# A nanobody against a toxin co-regulated pilus protein Q domain

The target was the toxin co-regulated pilus biosynthesis protein Q C-terminal domain-containing protein from Burkholderiaceae.

Target sequence: MATRVTSHKTDAPDPQSSADTAVSFALVGGQSLETQLSGWAKQAGWAITWNTPDDWVVPHDYAYGTDFQSAVEKVFTQMAEDGADVRADIWKGNHSVVVDKAGVME

Starting nanobody, numbered sequentially: EVQLVESGGGLVQPGGSLTLSCAASGSISSYDILAWYRQAPGKKRELVAGITSDGSTTYMDSVKGRFTISRDNAKNSVYLQMNSLRAEDTAVYYCAAMRPRRLFYKAYWGQGTLVTVSS

Predicted structure:
Amino acid sequence: MATRVTSHKTDAPDPQSSADTAVSFALVGGQSLETQLSGWAKQAGWAITWNTPDDWVVPHDYAYGTDFQSAVEKVFTQMAEDGADVRADIWKGNHSVVVDKAGVME
Amino acid sequence: EVQLVESGGGLVQPGGSLTLSCAASGSISSYDILAWYRQAPGKKRELVAGITSDGSTTYMDSVKGRFTISRDNAKNSVYLQMNSLRAEDTAVYYCAAMRPRRLFYKAYWGQGTLVTVSS
Repeated sequence: MATRVTSHKTDAPDPQSSADTAVSFALVGGQSLETQLSGWAKQAGWAITWNTPDDWVVPHDYAYGTDFQSAVEKVFTQMAEDGADVRADIWKGNHSVVVDKAGVME
Repeated sequence: EVQLVESGGGLVQPGGSLTLSCAASGSISSYDILAWYRQAPGKKRELVAGITSDGSTTYMDSVKGRFTISRDNAKNSVYLQMNSLRAEDTAVYYCAAMRPRRLFYKAYWGQGTLVTVSS
């Protein structure tokens, strides 16, 4: 039973096509994080509420995948690792993200 | 937290020159990137020019050779010299300072100063 695994399947399916043509959640270098995440939410049918006066910029492009919730989670995880005073509350049932200060001085 | 105040905007004829100034309330030497952005009505805010702490500069293609960014750390100020102005340069210009981080630079914005290039 040497052929249980089909290695060709992972690169041909429609999700990869979708990532190439419709949605690949990416941050563009030099642009506002708030503006870009608002664009992601609009494309994904989610709402985002930006409850902090703070904003961020990335120095170059980064890709975050094709799933909105996972992409947002990765962004804010990386921001927390960078020490940013920000958190995101992701409400899957309401398709809503609320961005706020983490609430502690850094 | 730094506060940035832009000045020097105004009405200018095509081909004219204008100098924008940005005064900071704190030391600008602690920020990795100082920059000017602009936003025309109905368009996204876009990076116009940037200057790093080591003095390296970058410019959007359409302003190269016409605009010069500079900084004066002693005066806590950053400047944008704009020459050979064109109608498409009309926008609100924003000063920005970005705090060094590994991946996400925290950005501080000024309130903007309007530049209008018109006959």

All structures, and every judgment of whether a mutation helped or hurt binding, were computed rather than measured.

## CDR3 along the target's strand

Ala107Ile scored far above the starting design and became the current lead. In the binder's CDR3 loop, alanine had offered only a backbone hydrogen bond to the target's Asp55. Isoleucine kept it and added packing against Asp55, Trp56 and Val57, suggesting that the larger hydrophobic side chain covered strand surface that a methyl group could not reach.

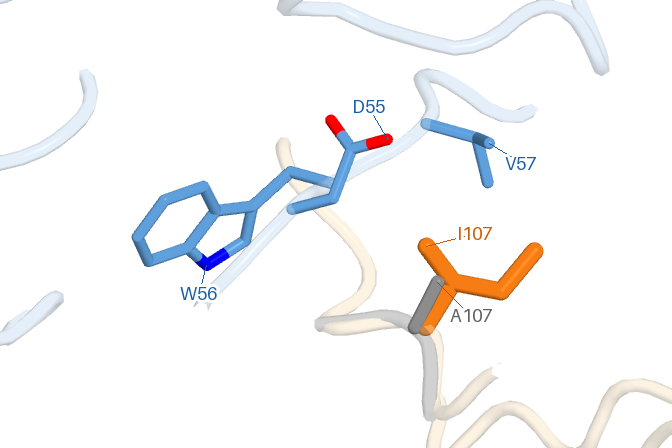
Ala107Ile, with the old side chain in gray, the new one in orange, and target residues Asp55, Trp56 and Val57 in blue. Dashes in these pictures mark polar contacts in a single prediction; the discussion ignores those that don't recur across predictions.

Lys106Val ranked far worse than the current lead. Lysine had lain against the target's Asp54 and Trp56, forming a salt bridge with the aspartate. With valine, which is short and uncharged, no reliable binding pose emerged.

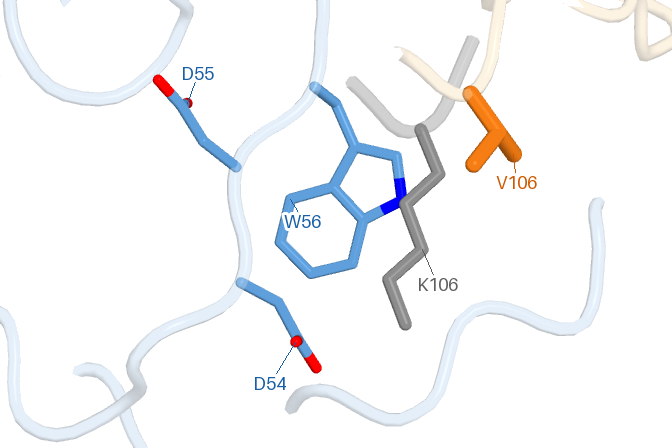
Lys106Val beside the target's Asp54, Asp55 and Trp56.

Phe104Ile was a much poorer predicted binder. The phenylalanine had occupied a largely hydrophobic pocket lined by the target's Leu27, Leu33, Trp56, Val58, Val75, Gln78 and Met79. The variant could not be placed with confidence, perhaps because isoleucine lacks the size and shape to fill that space.

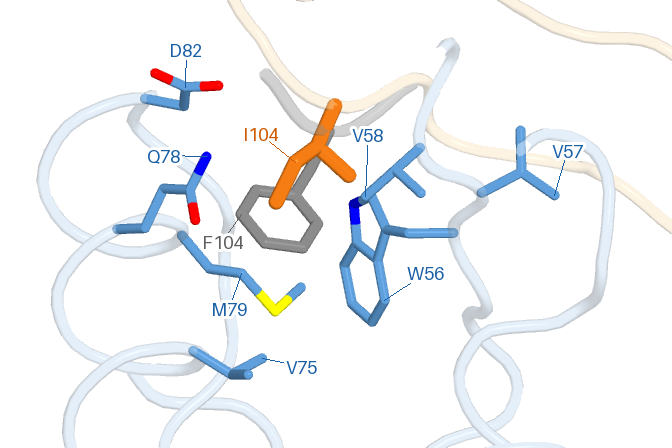
Phe104Ile among target residues including Trp56, Val58, Val75 and Met79.

Tyr105Lys scored far below the current lead. Tyrosine had shared a backbone hydrogen bond with the target's Val57 and rested against Val57 and Pro59. Lysine left the pose uncertain; a flexible, charged chain was probably a poor substitute for a ring on this nonpolar patch.

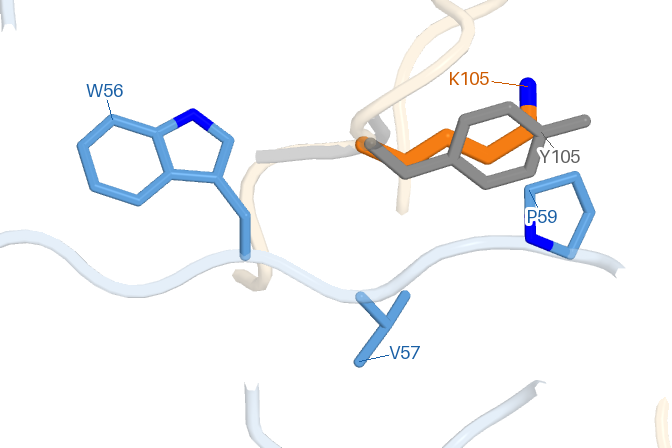
Tyr105Lys near the target's Trp56, Val57 and Pro59.

## Between the helix and the strand

Arg101Ala/Arg102Tyr/Tyr105Leu was expected to be a much weaker binder. On the target's helix, Ala101 lost a hydrogen bond to the Asp82 backbone, while Tyr102 replaced salt bridges to Glu81 and Asp82 with simple packing against Asp82. Leu105 kept the Val57 contacts but missed Pro59. Lost charge pairing and lost ring packing could both have contributed.

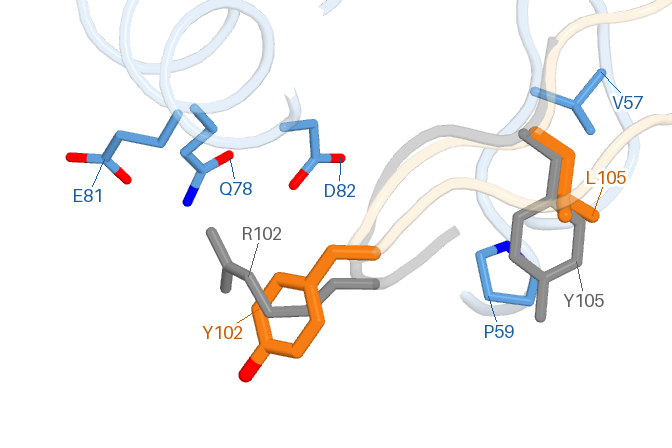
Tyr105Leu and Arg102Tyr with the target's Val57, Pro59, Glu81 and Asp82.

Lys106Tyr ranked worse than the current lead. Tyrosine still touched the target's Asp54 and Trp56, and it added packing with Ala84 and a hydrogen bond to the Asp85 backbone. These gains apparently fell short of replacing the Asp54 salt bridge.

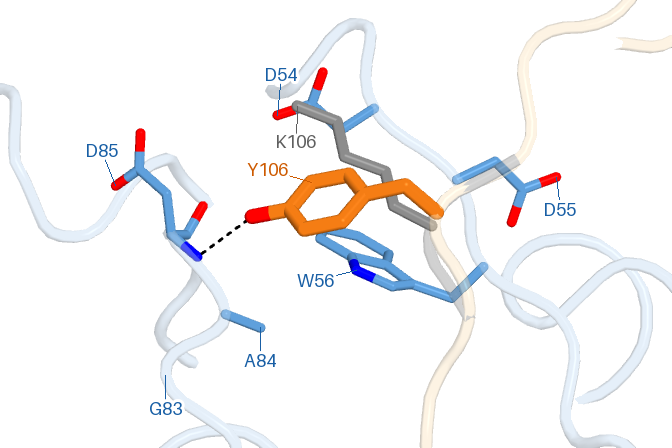
Lys106Tyr alongside the target's Asp54, Trp56, Ala84 and Asp85.

Arg101Gly/Phe104Pro/Ile107Val scored far below the current lead and yielded no dependable pose. It removed the arginine that bonded to the target's Asp82, took the ring out of the pocket and shortened the side chain on the strand. Proline also cannot donate a backbone hydrogen bond, which may have disrupted the one between position 104 and Asp82.

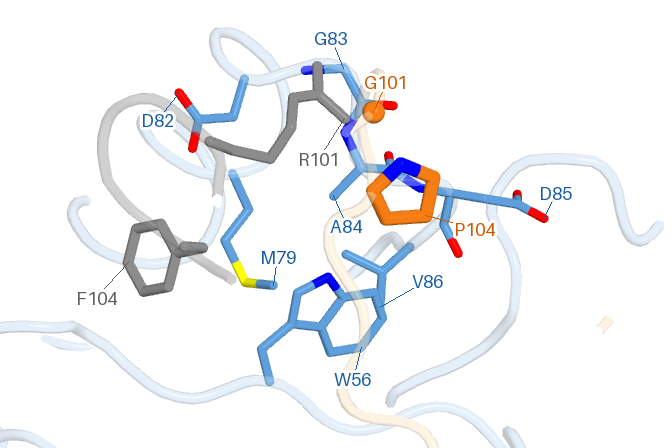
Phe104Pro and Arg101Gly, overlaid on the lead's pose, near the target's Trp56, Met79 and Asp82.

Leu103Ile/Phe104Pro/Ile107Ser was a far poorer predicted binder. In the lead, Leu103 had touched the target's Gln78, Phe104 had filled the pocket and Ile107 had covered the strand. No convincing complex was found once all three changed, so the damage could not be assigned to any one.

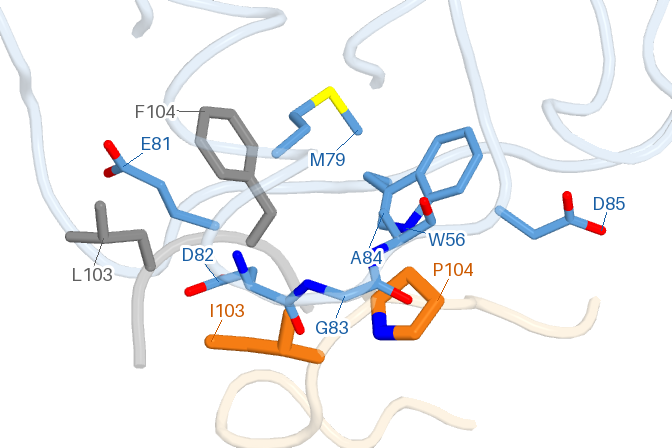
Phe104Pro and Leu103Ile, overlaid on the lead's pose, near the target's Trp56, Met79, Glu81 and Asp82.

## The aromatic pair and its neighbors

Tyr105Phe ranked better and joined Ala107Ile in the current lead. Without the hydroxyl, the residue kept its backbone bond to the target's Val57 and its contact with Pro59, but no longer packed against Val57. The binder's Arg102 also lost its salt bridge to Asp82. These contacts did not explain the improvement.

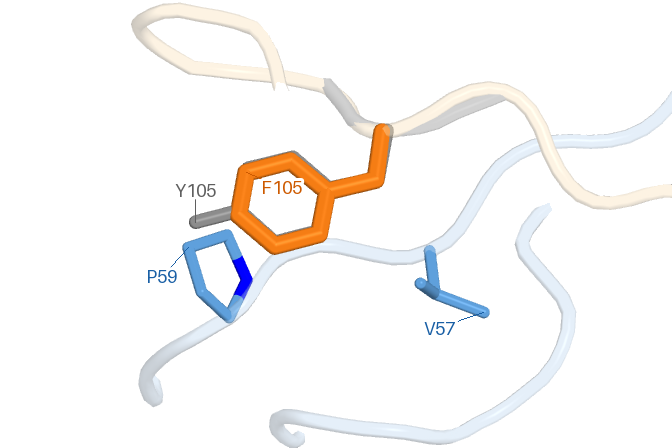
Tyr105Phe next to the target's Val57 and Pro59.

Leu103Gln/Phe104Tyr/Lys106Arg scored far below this new lead. Gln103 gained a hydrogen bond to the target's Asp82 but left Gln78, and Arg106 preserved the Asp54 salt bridge. Tyr104 stayed in the pocket, hydrogen bonding to Tyr64 and Gln78. Burying a hydroxyl may have cost more than those bonds returned, although no variant tested that mutation alone.

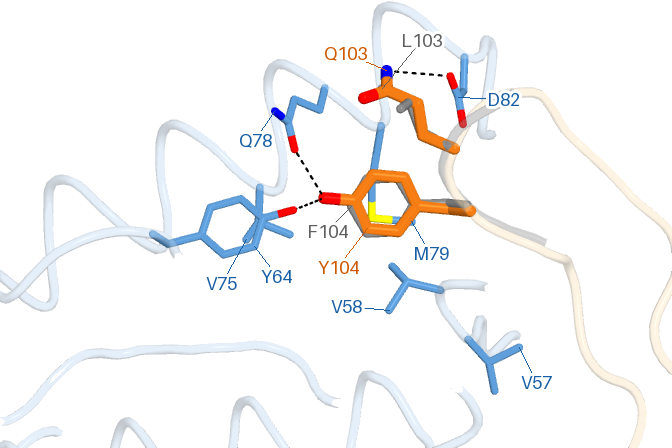
Phe104Tyr and Leu103Gln among target residues including Tyr64, Gln78 and Asp82.

With Ile107Trp, the nanobody was expected to be a much weaker binder. Isoleucine had fitted against the target's Asp55, Trp56 and Val57, whereas tryptophan gave no trustworthy pose. Taken with the alanine result, this suggested a site suited to a medium-sized side chain.

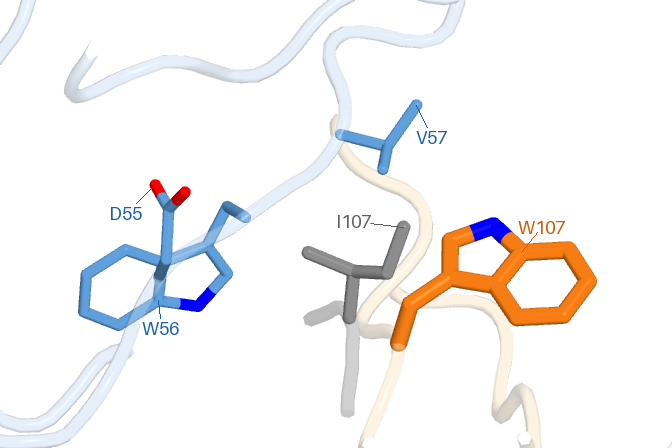
Ile107Trp beside the target's Asp55, Trp56 and Val57.

Lys106Met ranked far worse than the current lead. Methionine retained the packing against the target's Asp54 and Trp56 but could not form the salt bridge. Elsewhere, the binder's Met98 left Val57, while its Arg101 gained packing with Asp82 and its Arg102 a salt bridge to Glu81. Since valine, tyrosine and methionine all fell short, the positive charge at 106 probably mattered.

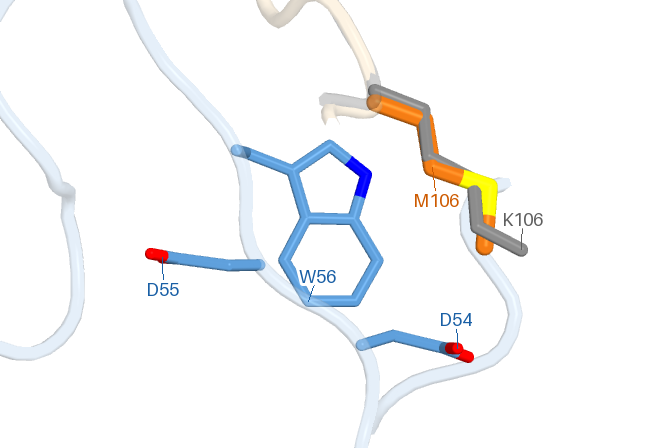
Lys106Met with the target's Asp54, Asp55 and Trp56.

## The acidic helix and the Val57–Pro59 patch

Arg101Ser was a poorer predicted binder than the current lead. Arginine had only grazed the target's Asp82, and serine formed a hydrogen bond to it, so direct contacts did not account for the drop. Weaker long-range attraction to the acidic helix was one possibility.

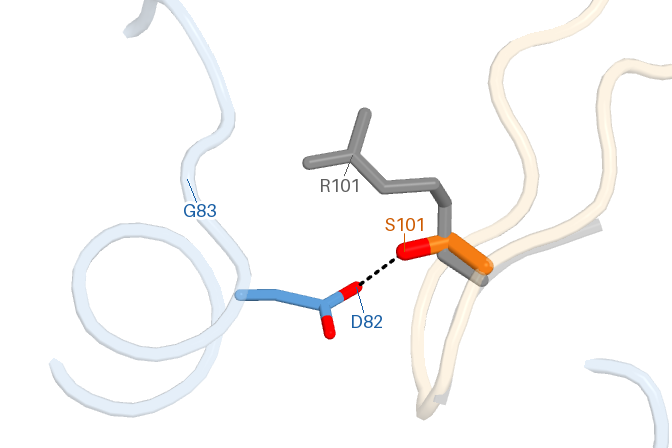
Arg101Ser near the target's Asp82 and Gly83.

Phe105Val scored far below the current lead. The backbone bond to the target's Val57 survived, but the contact with Pro59 disappeared. Aromatic rings often stack well against proline, which may be why phenylalanine and tyrosine suited this position better than valine or lysine.

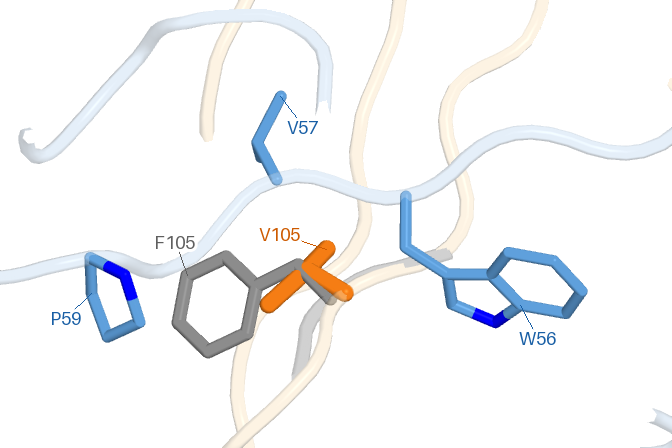
Phe105Val alongside the target's Trp56, Val57 and Pro59.

Met98Asp/Arg102Asn/Lys106Val ranked far worse, and its pose was unresolved. In the lead, Met98 had leaned on the target's Val57, Arg102 had brushed Asp82 and Lys106 had paired with Asp54. Each mutation made the loop less positive against an acidic surface, though Lys106Val alone had already been very damaging in an earlier lead.

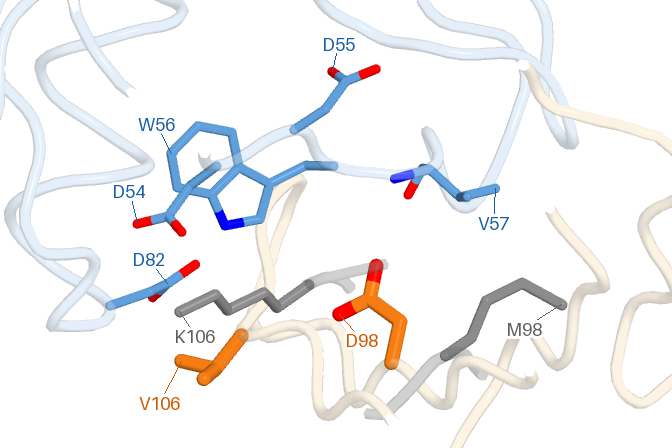
Lys106Val and Met98Asp with the target's Asp54, Trp56, Val57 and Asp82.

Pro100Lys/Leu103Arg/Phe105Tyr was expected to be a stronger binder and became the current lead. Arg103 kept leucine's contact with the target's Gln78 and its backbone bond to Asp82, and added salt bridges to Glu81 and Asp82. Lys100, like proline, made no lasting contact, and the restored Tyr105 matched phenylalanine's contacts.

Elsewhere, the binder's Lys106 gained a salt bridge to the target's Glu106, and Arg102 settled against Asp82. Met98 lost its contact with the target's Val57, and Phe104 gave up Gln78 and its backbone bond to Asp82. Better charge complementarity was a plausible reason for the gain, but no single mutation could be credited.

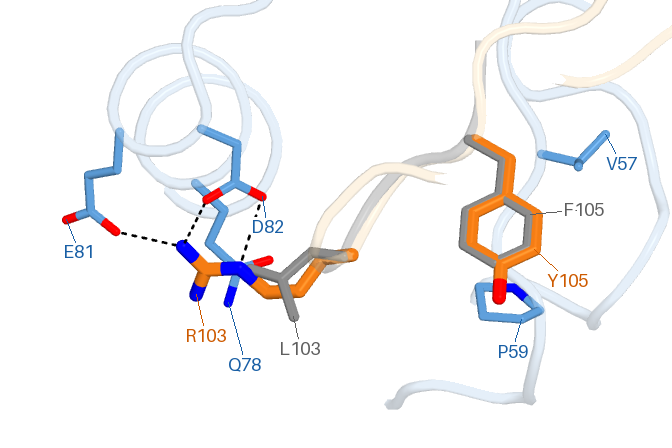
Leu103Arg and Phe105Tyr with the target's Val57, Pro59, Gln78, Glu81 and Asp82.

## The whole interface

That variant was the best overall and ranked far better than the start, from which it differed by Pro100Lys/Leu103Arg/Ala107Ile. Its confidently modelled interface centered on CDR3, with framework hydrogen bonds from Tyr37 to the target's Gly30 backbone and from Trp109 to its Asp55.

Final nanobody: EVQLVESGGGLVQPGGSLTLSCAASGSISSYDILAWYRQAPGKKRELVAGITSDGSTTYMDSVKGRFTISRDNAKNSVYLQMNSLRAEDTAVYYCAAMRKRRRFYKIYWGQGTLVTVSS

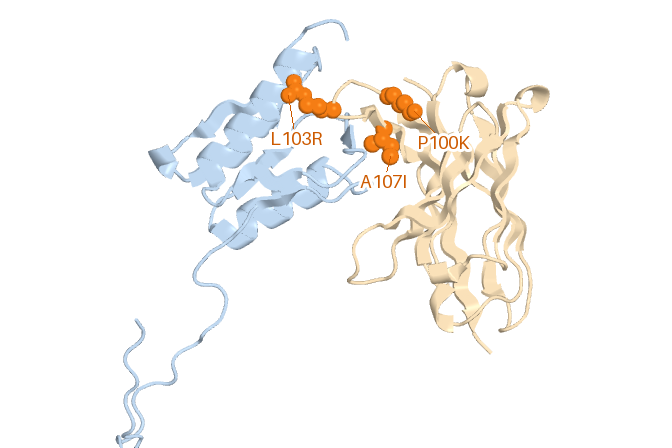
The final complex, with the target in pale blue, the binder in pale orange and side chains that differ from the start as orange spheres.

The predictions favored an interface carried by binder positions 103 to 107, with the backbones of 105 and 107 bonded to the target's strand. The preferred side chains were phenylalanine at 104 for the hydrophobic pocket, an aromatic ring at 105 against Pro59, lysine at 106 to pair with Asp54, and a medium-sized hydrophobic residue, isoleucine, at 107. Arginines at 101 to 103 appeared to suit the acidic helix, though much of that evidence came from combined mutations.

The changes to avoid, by these predictions, were removing either aromatic ring, neutralizing position 106, making 107 very small or very bulky, and stripping positive charge from the loop.